# Substitutions in a minibinder against a CARD domain-containing protein

The target is a CARD domain-containing protein from Percomorphaceae.

Target sequence: ELKSKGKENKQKDKNIHFVECHRAALINRVSETGAILDKLREKDLISDENYDNVRGFKTTRNQMREILKIVTTKKGKDALYEILKGMKSLRPLMSELQGSQ

Starting minibinder: SIEELKIIVKIKTAESKILLKKAKKFKKKSKEKIFLLRRAKFLLDEVTYIFENPEAGGEYEKEYDEIYDKLMIEELKAKNQ

This is the structural model for those sequences.
Amino acid sequence: ELKSKGKENKQKDKNIHFVECHRAALINRVSETGAILDKLREKDLISDENYDNVRGFKTTRNQMREILKIVTTKKGKDALYEILKGMKSLRPLMSELQGSQ
Amino acid sequence: SIEELKIIVKIKTAESKILLKKAKKFKKKSKEKIFLLRRAKFLLDEVTYIFENPEAGGEYEKEYDEIYDKLMIEELKAKNQ
């Protein structure tokens, strides 16, 4: 463990999650926030109150901003990444963001 | 008016940017650094209601999101080493 090599520099800081590294791009380019919220609630990663509060924002940009504020754990961020990766409509965006790290 | 809302975004973003610059001068884990970063983020959070109107953010919304990203990264660095 102590002799393990550090990970290669794929992001500026290895403690910054993919969804944090690409926050602005997610806010500006993801409109499917309702589907994302549905999936997060189905996985019990957000409360019904959080779901309702985010759904109440009028723009997808504010909905994504709020999603990123409430999903703070590594488990939650990993699940958000997998949700994004699994959405067919987001495949071009996700491929671009994964390549530009 | 819409233009007044855009100016509020511009002003709060500028104030937050100043606080970010001040915070960067403190060492990691200092109470002063953490306080400044949180205050800077609070200023940005105060204007999110403006973006409920798609027209109101205008040209200043991009800088708002960029400064917010820098604040989040600095806050994470200050906590995690």

Every effect described here comes from comparing predicted complexes, so neither the structures nor the outcomes are measured.

## Helix 2 and the target loop at Lys58

E52D leaves predicted binding about the same as in the starting design, which remains the incumbent. Glu52, on binder helix 2, lies against target Phe57, Lys58 and Asn62, hydrogen bonding to Asn62 and the Lys58 backbone. Aspartate keeps both bonds and adds others to target Thr59, so a shorter acid appears to fit too.

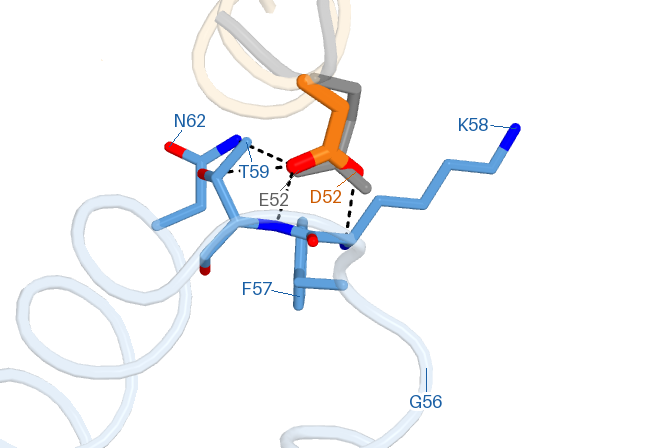
E52D beside target Phe57, Lys58, Thr59 and Asn62, with the old side chain gray, the new one orange and target residues blue. These views use one predicted model apiece and draw its polar contacts as dashes; a bond that most other predictions lack is treated as absent in the text.

The variant with F51N, E52T and D65T is expected to be a much weaker binder. It has no reliable placement on the target, so we can only reason from what is removed: Phe51 packing against target Arg65, the Glu52 carboxylate, and the Asp65 salt bridges to target Arg61 and Arg65.

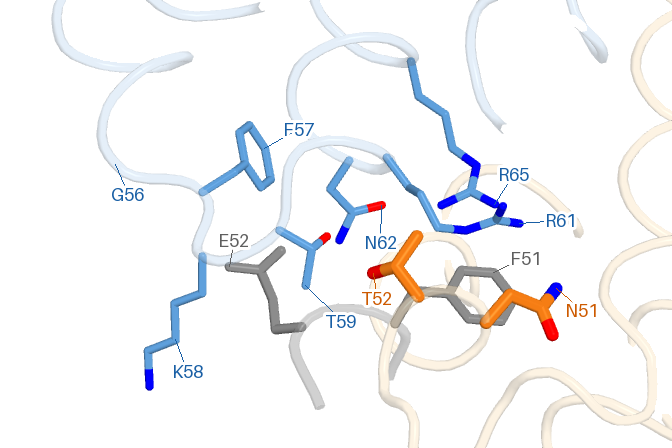
E52T and F51N laid onto the incumbent's pose, near target Lys58, Asn62 and Arg65.

With F51T and E52T, the modelled interaction gets far weaker. Binder Asp65 is intact this time, yet the docking is still uncertain. Threonine is probably too short to replace the aromatic ring, the glutamate or both.

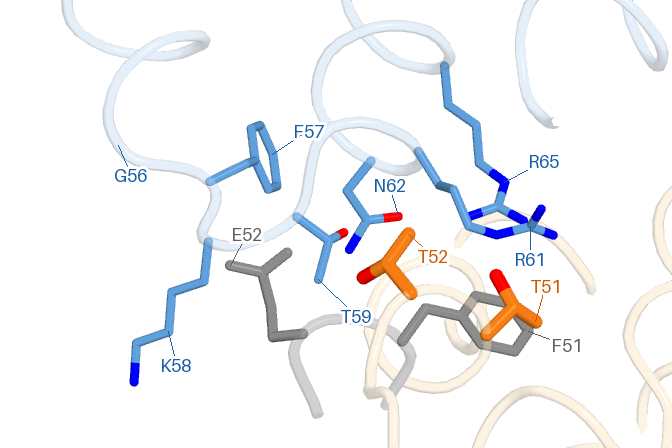
E52T and F51T superimposed on the incumbent's pose, beside target Phe57, Asn62 and Arg65.

## Helices 2 and 3 across the target's basic surface

Combining F51M, E61K and D69M is expected to reduce affinity sharply. In the incumbent, Glu61 pairs with target Arg61 and Arg65, and Asp69 with target Arg23. Reversing one charge and removing another plausibly spoils that match, though no dependable complex emerges to show it.

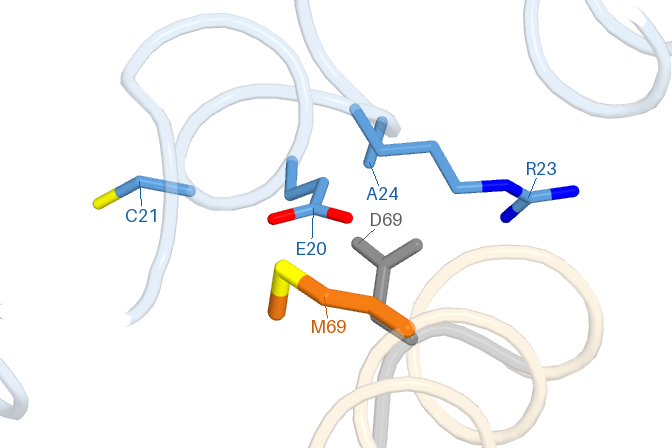
D69M laid onto the incumbent's pose, near target Glu20, Arg23 and Ala24.

K77I makes no appreciable difference to predicted affinity and is not kept. Lys77, on binder helix 3, has no consistent partner, and isoleucine only grazes target Lys12, so little contact is lost or gained.

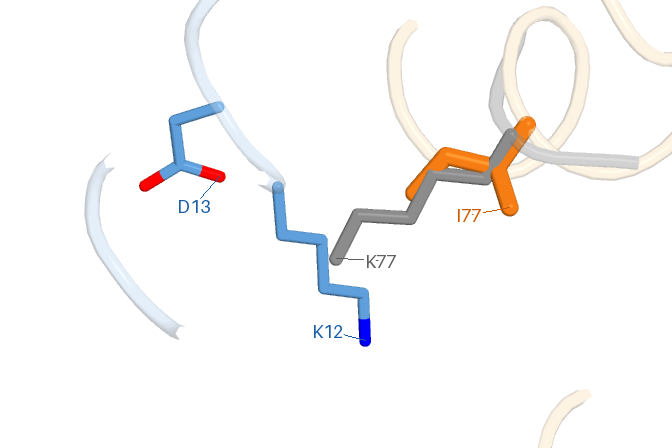
K77I with target Lys12 and Asp13.

E52M with Y68N is predicted to weaken binding greatly. Methionine cannot reproduce the hydrogen bonds of binder Glu52, and asparagine lacks the ring that Tyr68 rests against target Arg23. The variant's position is unresolved, and either loss could be responsible.

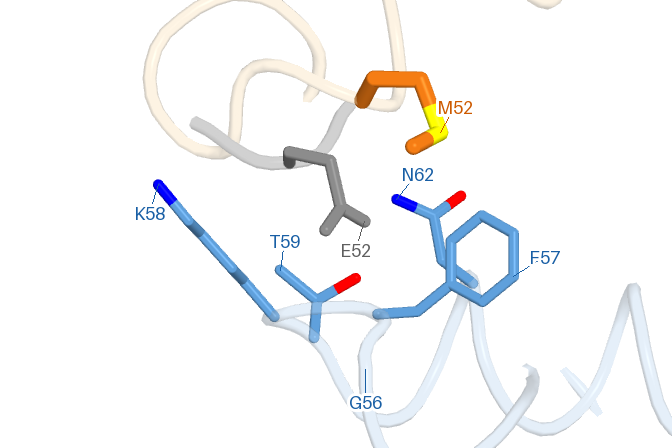
E52M beside target Phe57, Lys58 and Asn62.

E52S alone is expected to give a much weaker binder. This single substitution is enough to leave the docking uncertain. Since aspartate is tolerated here, the likely need is a carboxylate that reaches target Asn62 and the loop around Lys58; serine is polar, but short and uncharged.

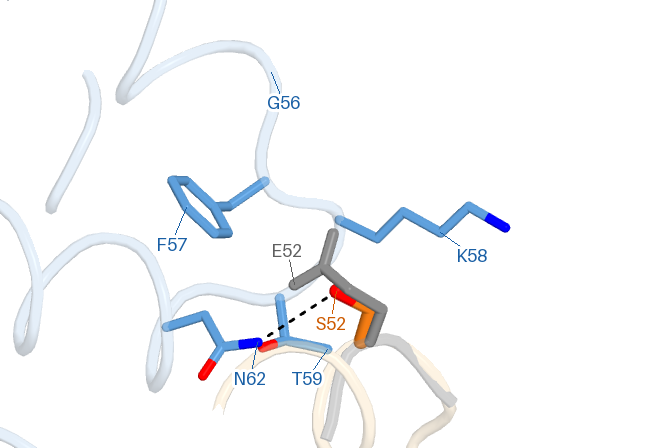
E52S next to target Lys58, Thr59 and Asn62.

When E52M is paired with I73F, the modelled interaction gets much weaker. Binder Ile73 normally sits against target Ile16, but without a trustworthy complex we cannot tell whether phenylalanine fits there. Losing the acid at position 52 may be explanation enough.

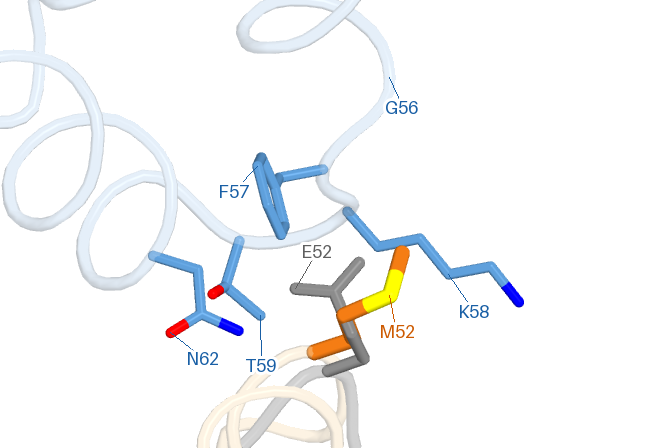
E52M superimposed on the incumbent's pose, with target Phe57, Lys58 and Asn62.

F51N plus Y68T is expected to reduce affinity severely. Every binder acid survives, but the rings lying against target Arg65 and Arg23 are gone, and the variant finds no settled position. This suggests that complementary charge alone is insufficient.

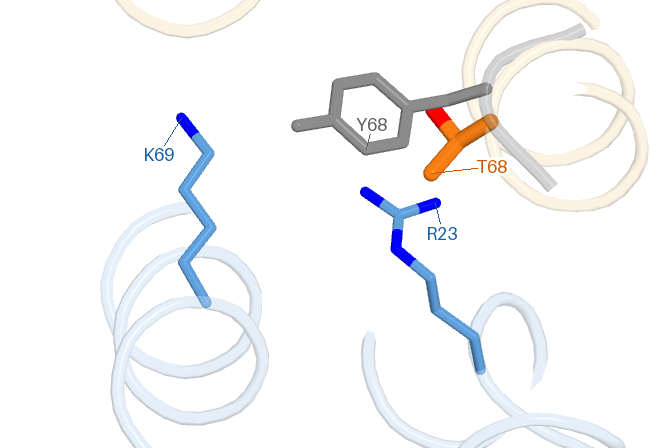
Y68T laid onto the incumbent's pose, near target Arg23 and Lys69.

Y64F and D69P together are predicted to weaken binding greatly. Phenylalanine retains the ring that Tyr64 offers target Arg65, whereas proline removes the salt bridge to target Arg23 and may distort helix 3. Proline is the likelier culprit, but the two are not separated and the bound geometry is unreliable.

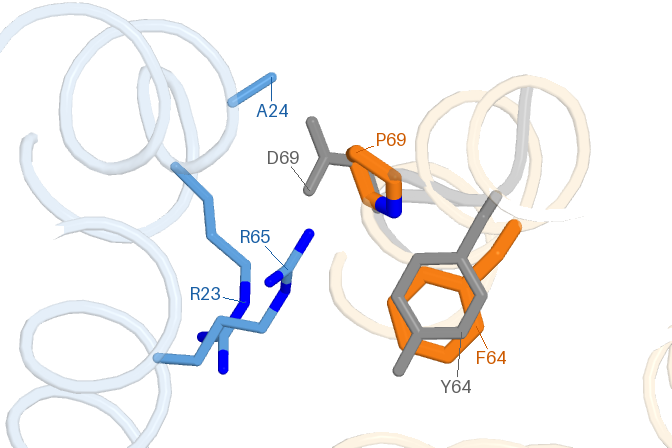
D69P and Y64F with target Arg23, Ala24 and Arg65.

The variant carrying E52D, E61I and D65F is expected to be a far weaker binder. It cannot be placed with confidence. E52D is neutral alone, so suspicion falls on putting hydrophobic side chains where two acids paired with target Arg61 and Arg65.

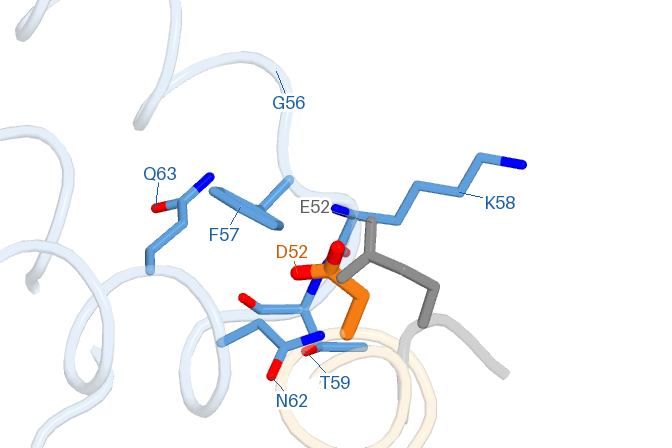
E52D superimposed on the incumbent's pose, near target Lys58, Thr59 and Asn62.

## Around target Lys69 and the interface rim

T48E with L76I is predicted to strengthen binding, and this variant becomes the incumbent. Glu48 keeps threonine's backbone hydrogen bond with target Asn62, and also lies along target Arg65 and forms a salt bridge to Lys69, despite the like charge of nearby Glu66. Ile76 settles against target Asn15 and Glu20, where leucine only brushed Ile16 and Glu20. Either substitution could supply the gain, which comes even as binder Phe51 loses its packing.

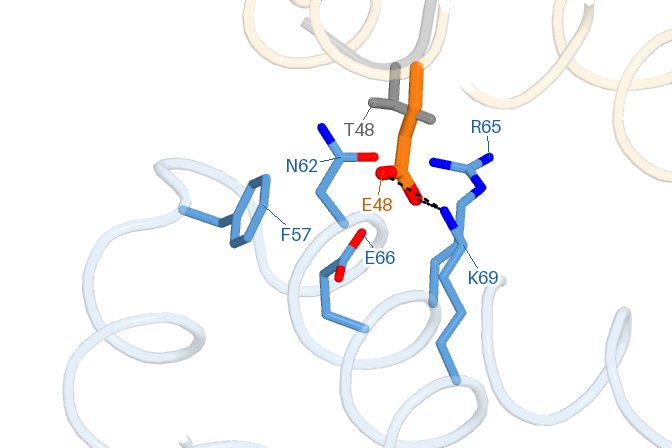
T48E among target Asn62, Arg65, Glu66 and Lys69.

Adding A40G is expected to enhance affinity, and it too is carried forward. Neither alanine nor glycine at this helix 2 position makes a persistent contact with the target, so the contacts do not explain the gain.

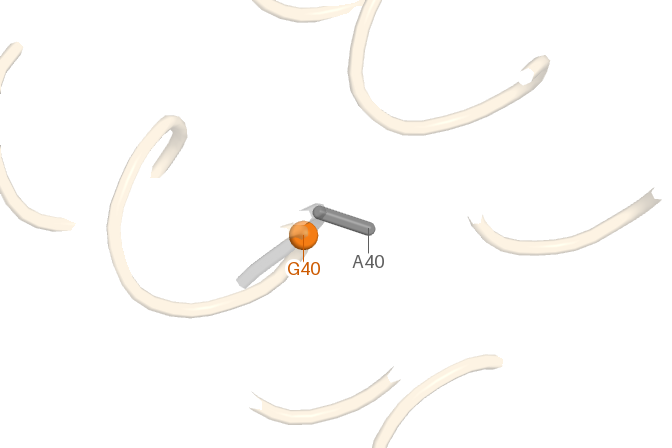
A40G, with no target residue close enough to be drawn.

With E48L, Y68W and D69F, the modelled interaction gets weaker. Leu48 packs against target Phe57, Asn62 and Glu66, and Trp68 against target Arg23 and Lys69, while Phe69 hardly reaches target Glu20. The salt bridges from binder positions 48 and 69 disappear, as does one that Asp65 makes to target Arg23 in the incumbent. Extra packing apparently fails to repay the lost charge pairs.

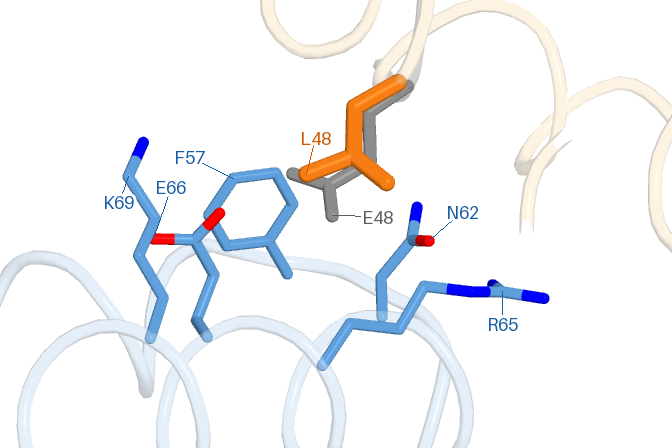
E48L beside target Phe57, Asn62 and Glu66.

K77I, tried on the current incumbent, is predicted to weaken binding greatly. Isoleucine merely brushes target Ile16, where lysine had no stable contact, but distant interactions shift. Binder Asp45 loses its salt bridge to target Lys69, and Glu48 and Glu52 lose packing against target Arg65 and Phe57 respectively, although binder Phe51 and Asp69 gain contacts. The local contacts do not explain this, but a substitution that is neutral in one background can evidently be costly in another.

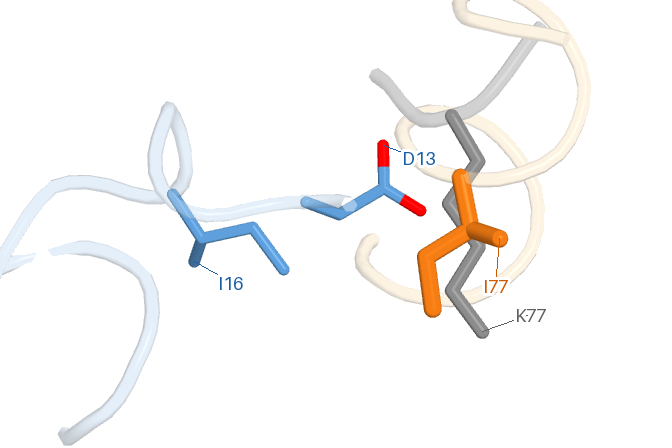
K77I near target Asp13 and Ile16.

## Target Glu20, Arg23 and the helix bearing Asn62

D65Q with I76Y is expected to reduce affinity sharply. Glutamine cannot keep the Asp65 salt bridges to target Arg23 and Arg65, and tyrosine may be too bulky for the place Ile76 occupies against target Ile16 and Glu20. With no well-defined complex, both explanations remain tentative.

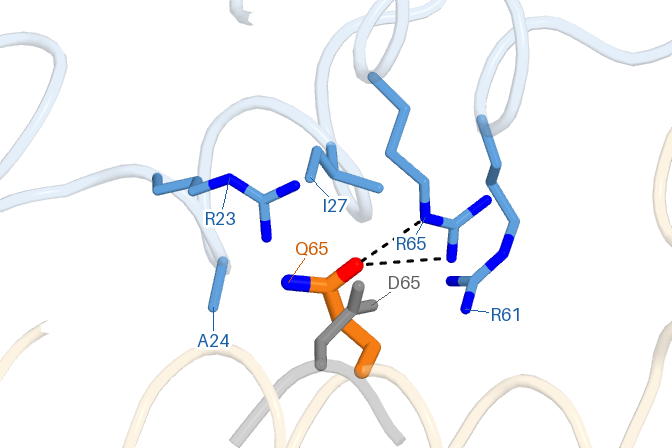
D65Q with target Arg23, Arg61 and Arg65.

The combination of F42K, E52Q and M72R is expected to be a weaker binder. Position 42 has no steady contact before or after. Gln52 only skims target Phe57, Lys58 and Asn62, without glutamate's hydrogen bonds, again suggesting a need for the acid. Arg72 gains a salt bridge to target Glu20 but puts positive charge beside target Arg23, where methionine packed against both. Binder Pro54 gains loop contacts, while Asp45 and Glu61 each lose a salt bridge.

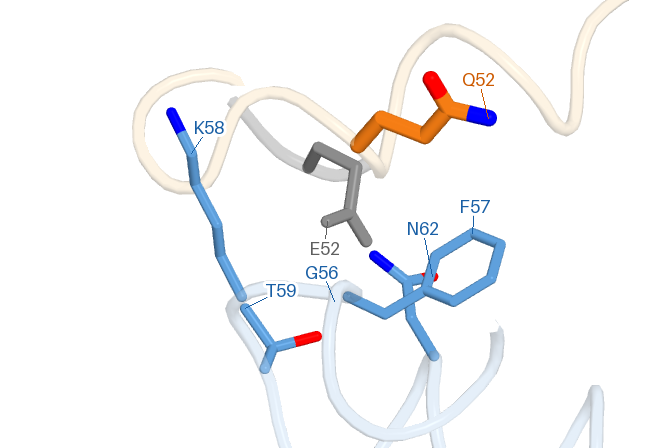
E52Q beside target Phe57, Lys58 and Asn62.

After E48D, E61Q and D69N, the modelled interaction gets far weaker. These substitutions look conservative, but two neutralize the partners of target Arg23, Arg61 and Arg65, and the other shortens the reach toward target Lys69. That may be why no convincing docking remains.

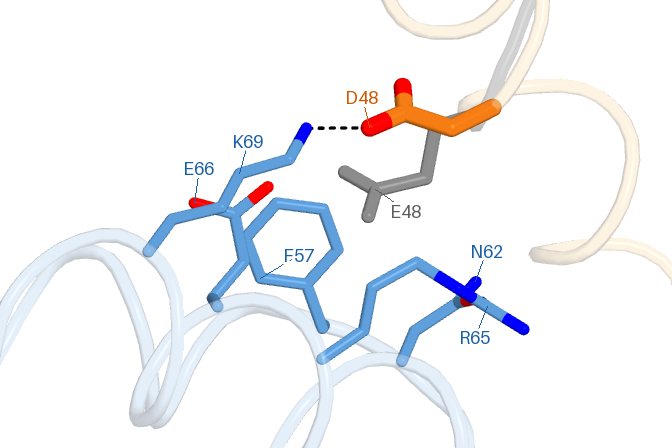
E48D near target Arg65, Glu66 and Lys69.

Together, I8K, E48Q and M72N are expected to enhance affinity, and all three are kept. Gln48 gives up a salt bridge but hydrogen bonds to both target Glu66 and Lys69, plausibly relieving repulsion from Glu66. It also lies against target Asn62 and Arg65, with a backbone hydrogen bond to the former. Asn72 trades methionine's packing for a hydrogen bond to target Glu20, and binder Asp65 loses its bridge to target Arg23. Position 8 has no lasting contact either way, and no single substitution can take the credit.

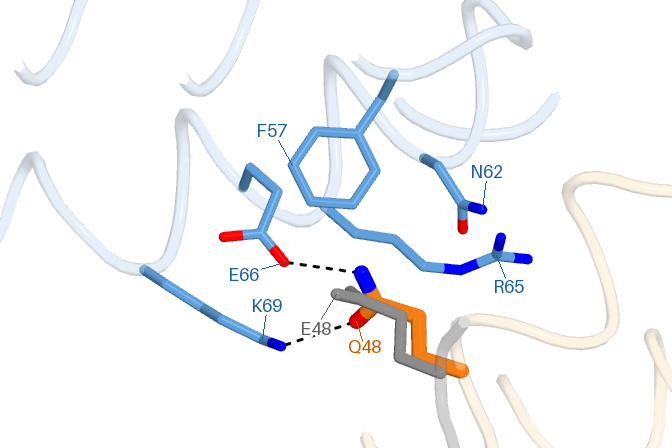
E48Q among target Asn62, Arg65, Glu66 and Lys69.

## The whole interface

This variant is the best overall and is expected to be a much stronger binder than the starting design. Relative to that design, it carries I8K, A40G, T48Q, M72N and L76I.

Final minibinder: SIEELKIKVKIKTAESKILLKKAKKFKKKSKEKIFLLRRGKFLLDEVQYIFENPEAGGEYEKEYDEIYDKLNIEEIKAKNQ

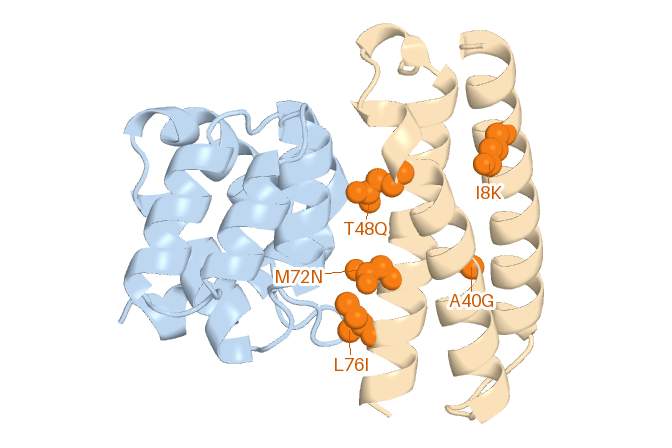
The final complex, with the target pale blue, the binder pale orange and side chains that differ from the start as orange spheres.

The predictions favor an acidic face on binder helices 2 and 3: Asp45 for target Lys69, Glu61 for target Arg61 and Arg65, Asp65 for target Arg65, and Asp69 for target Arg23. The most direct evidence concerns position 52, where glutamate or aspartate engages target Asn62 and the Lys58 backbone.

Where the target mixes charges, the models appear to suit neutral amides, with Gln48 between target Glu66 and Lys69, and Asn72 at target Glu20 near Arg23, although these arrived together. Packing comes from aromatic Tyr64 and Tyr68 against the target's arginines, and from aliphatic Ile73 and Ile76 around target Ile16. Gly40 is favored for reasons the contacts do not reveal.

The predictions argue against removing the acid at binder position 52 and against assuming that peripheral Lys77 is free to change. With less certainty, because those substitutions came in groups, they also disfavor neutralizing or reversing the helix 3 acids, replacing Tyr68 with a small polar residue, and putting proline within that helix.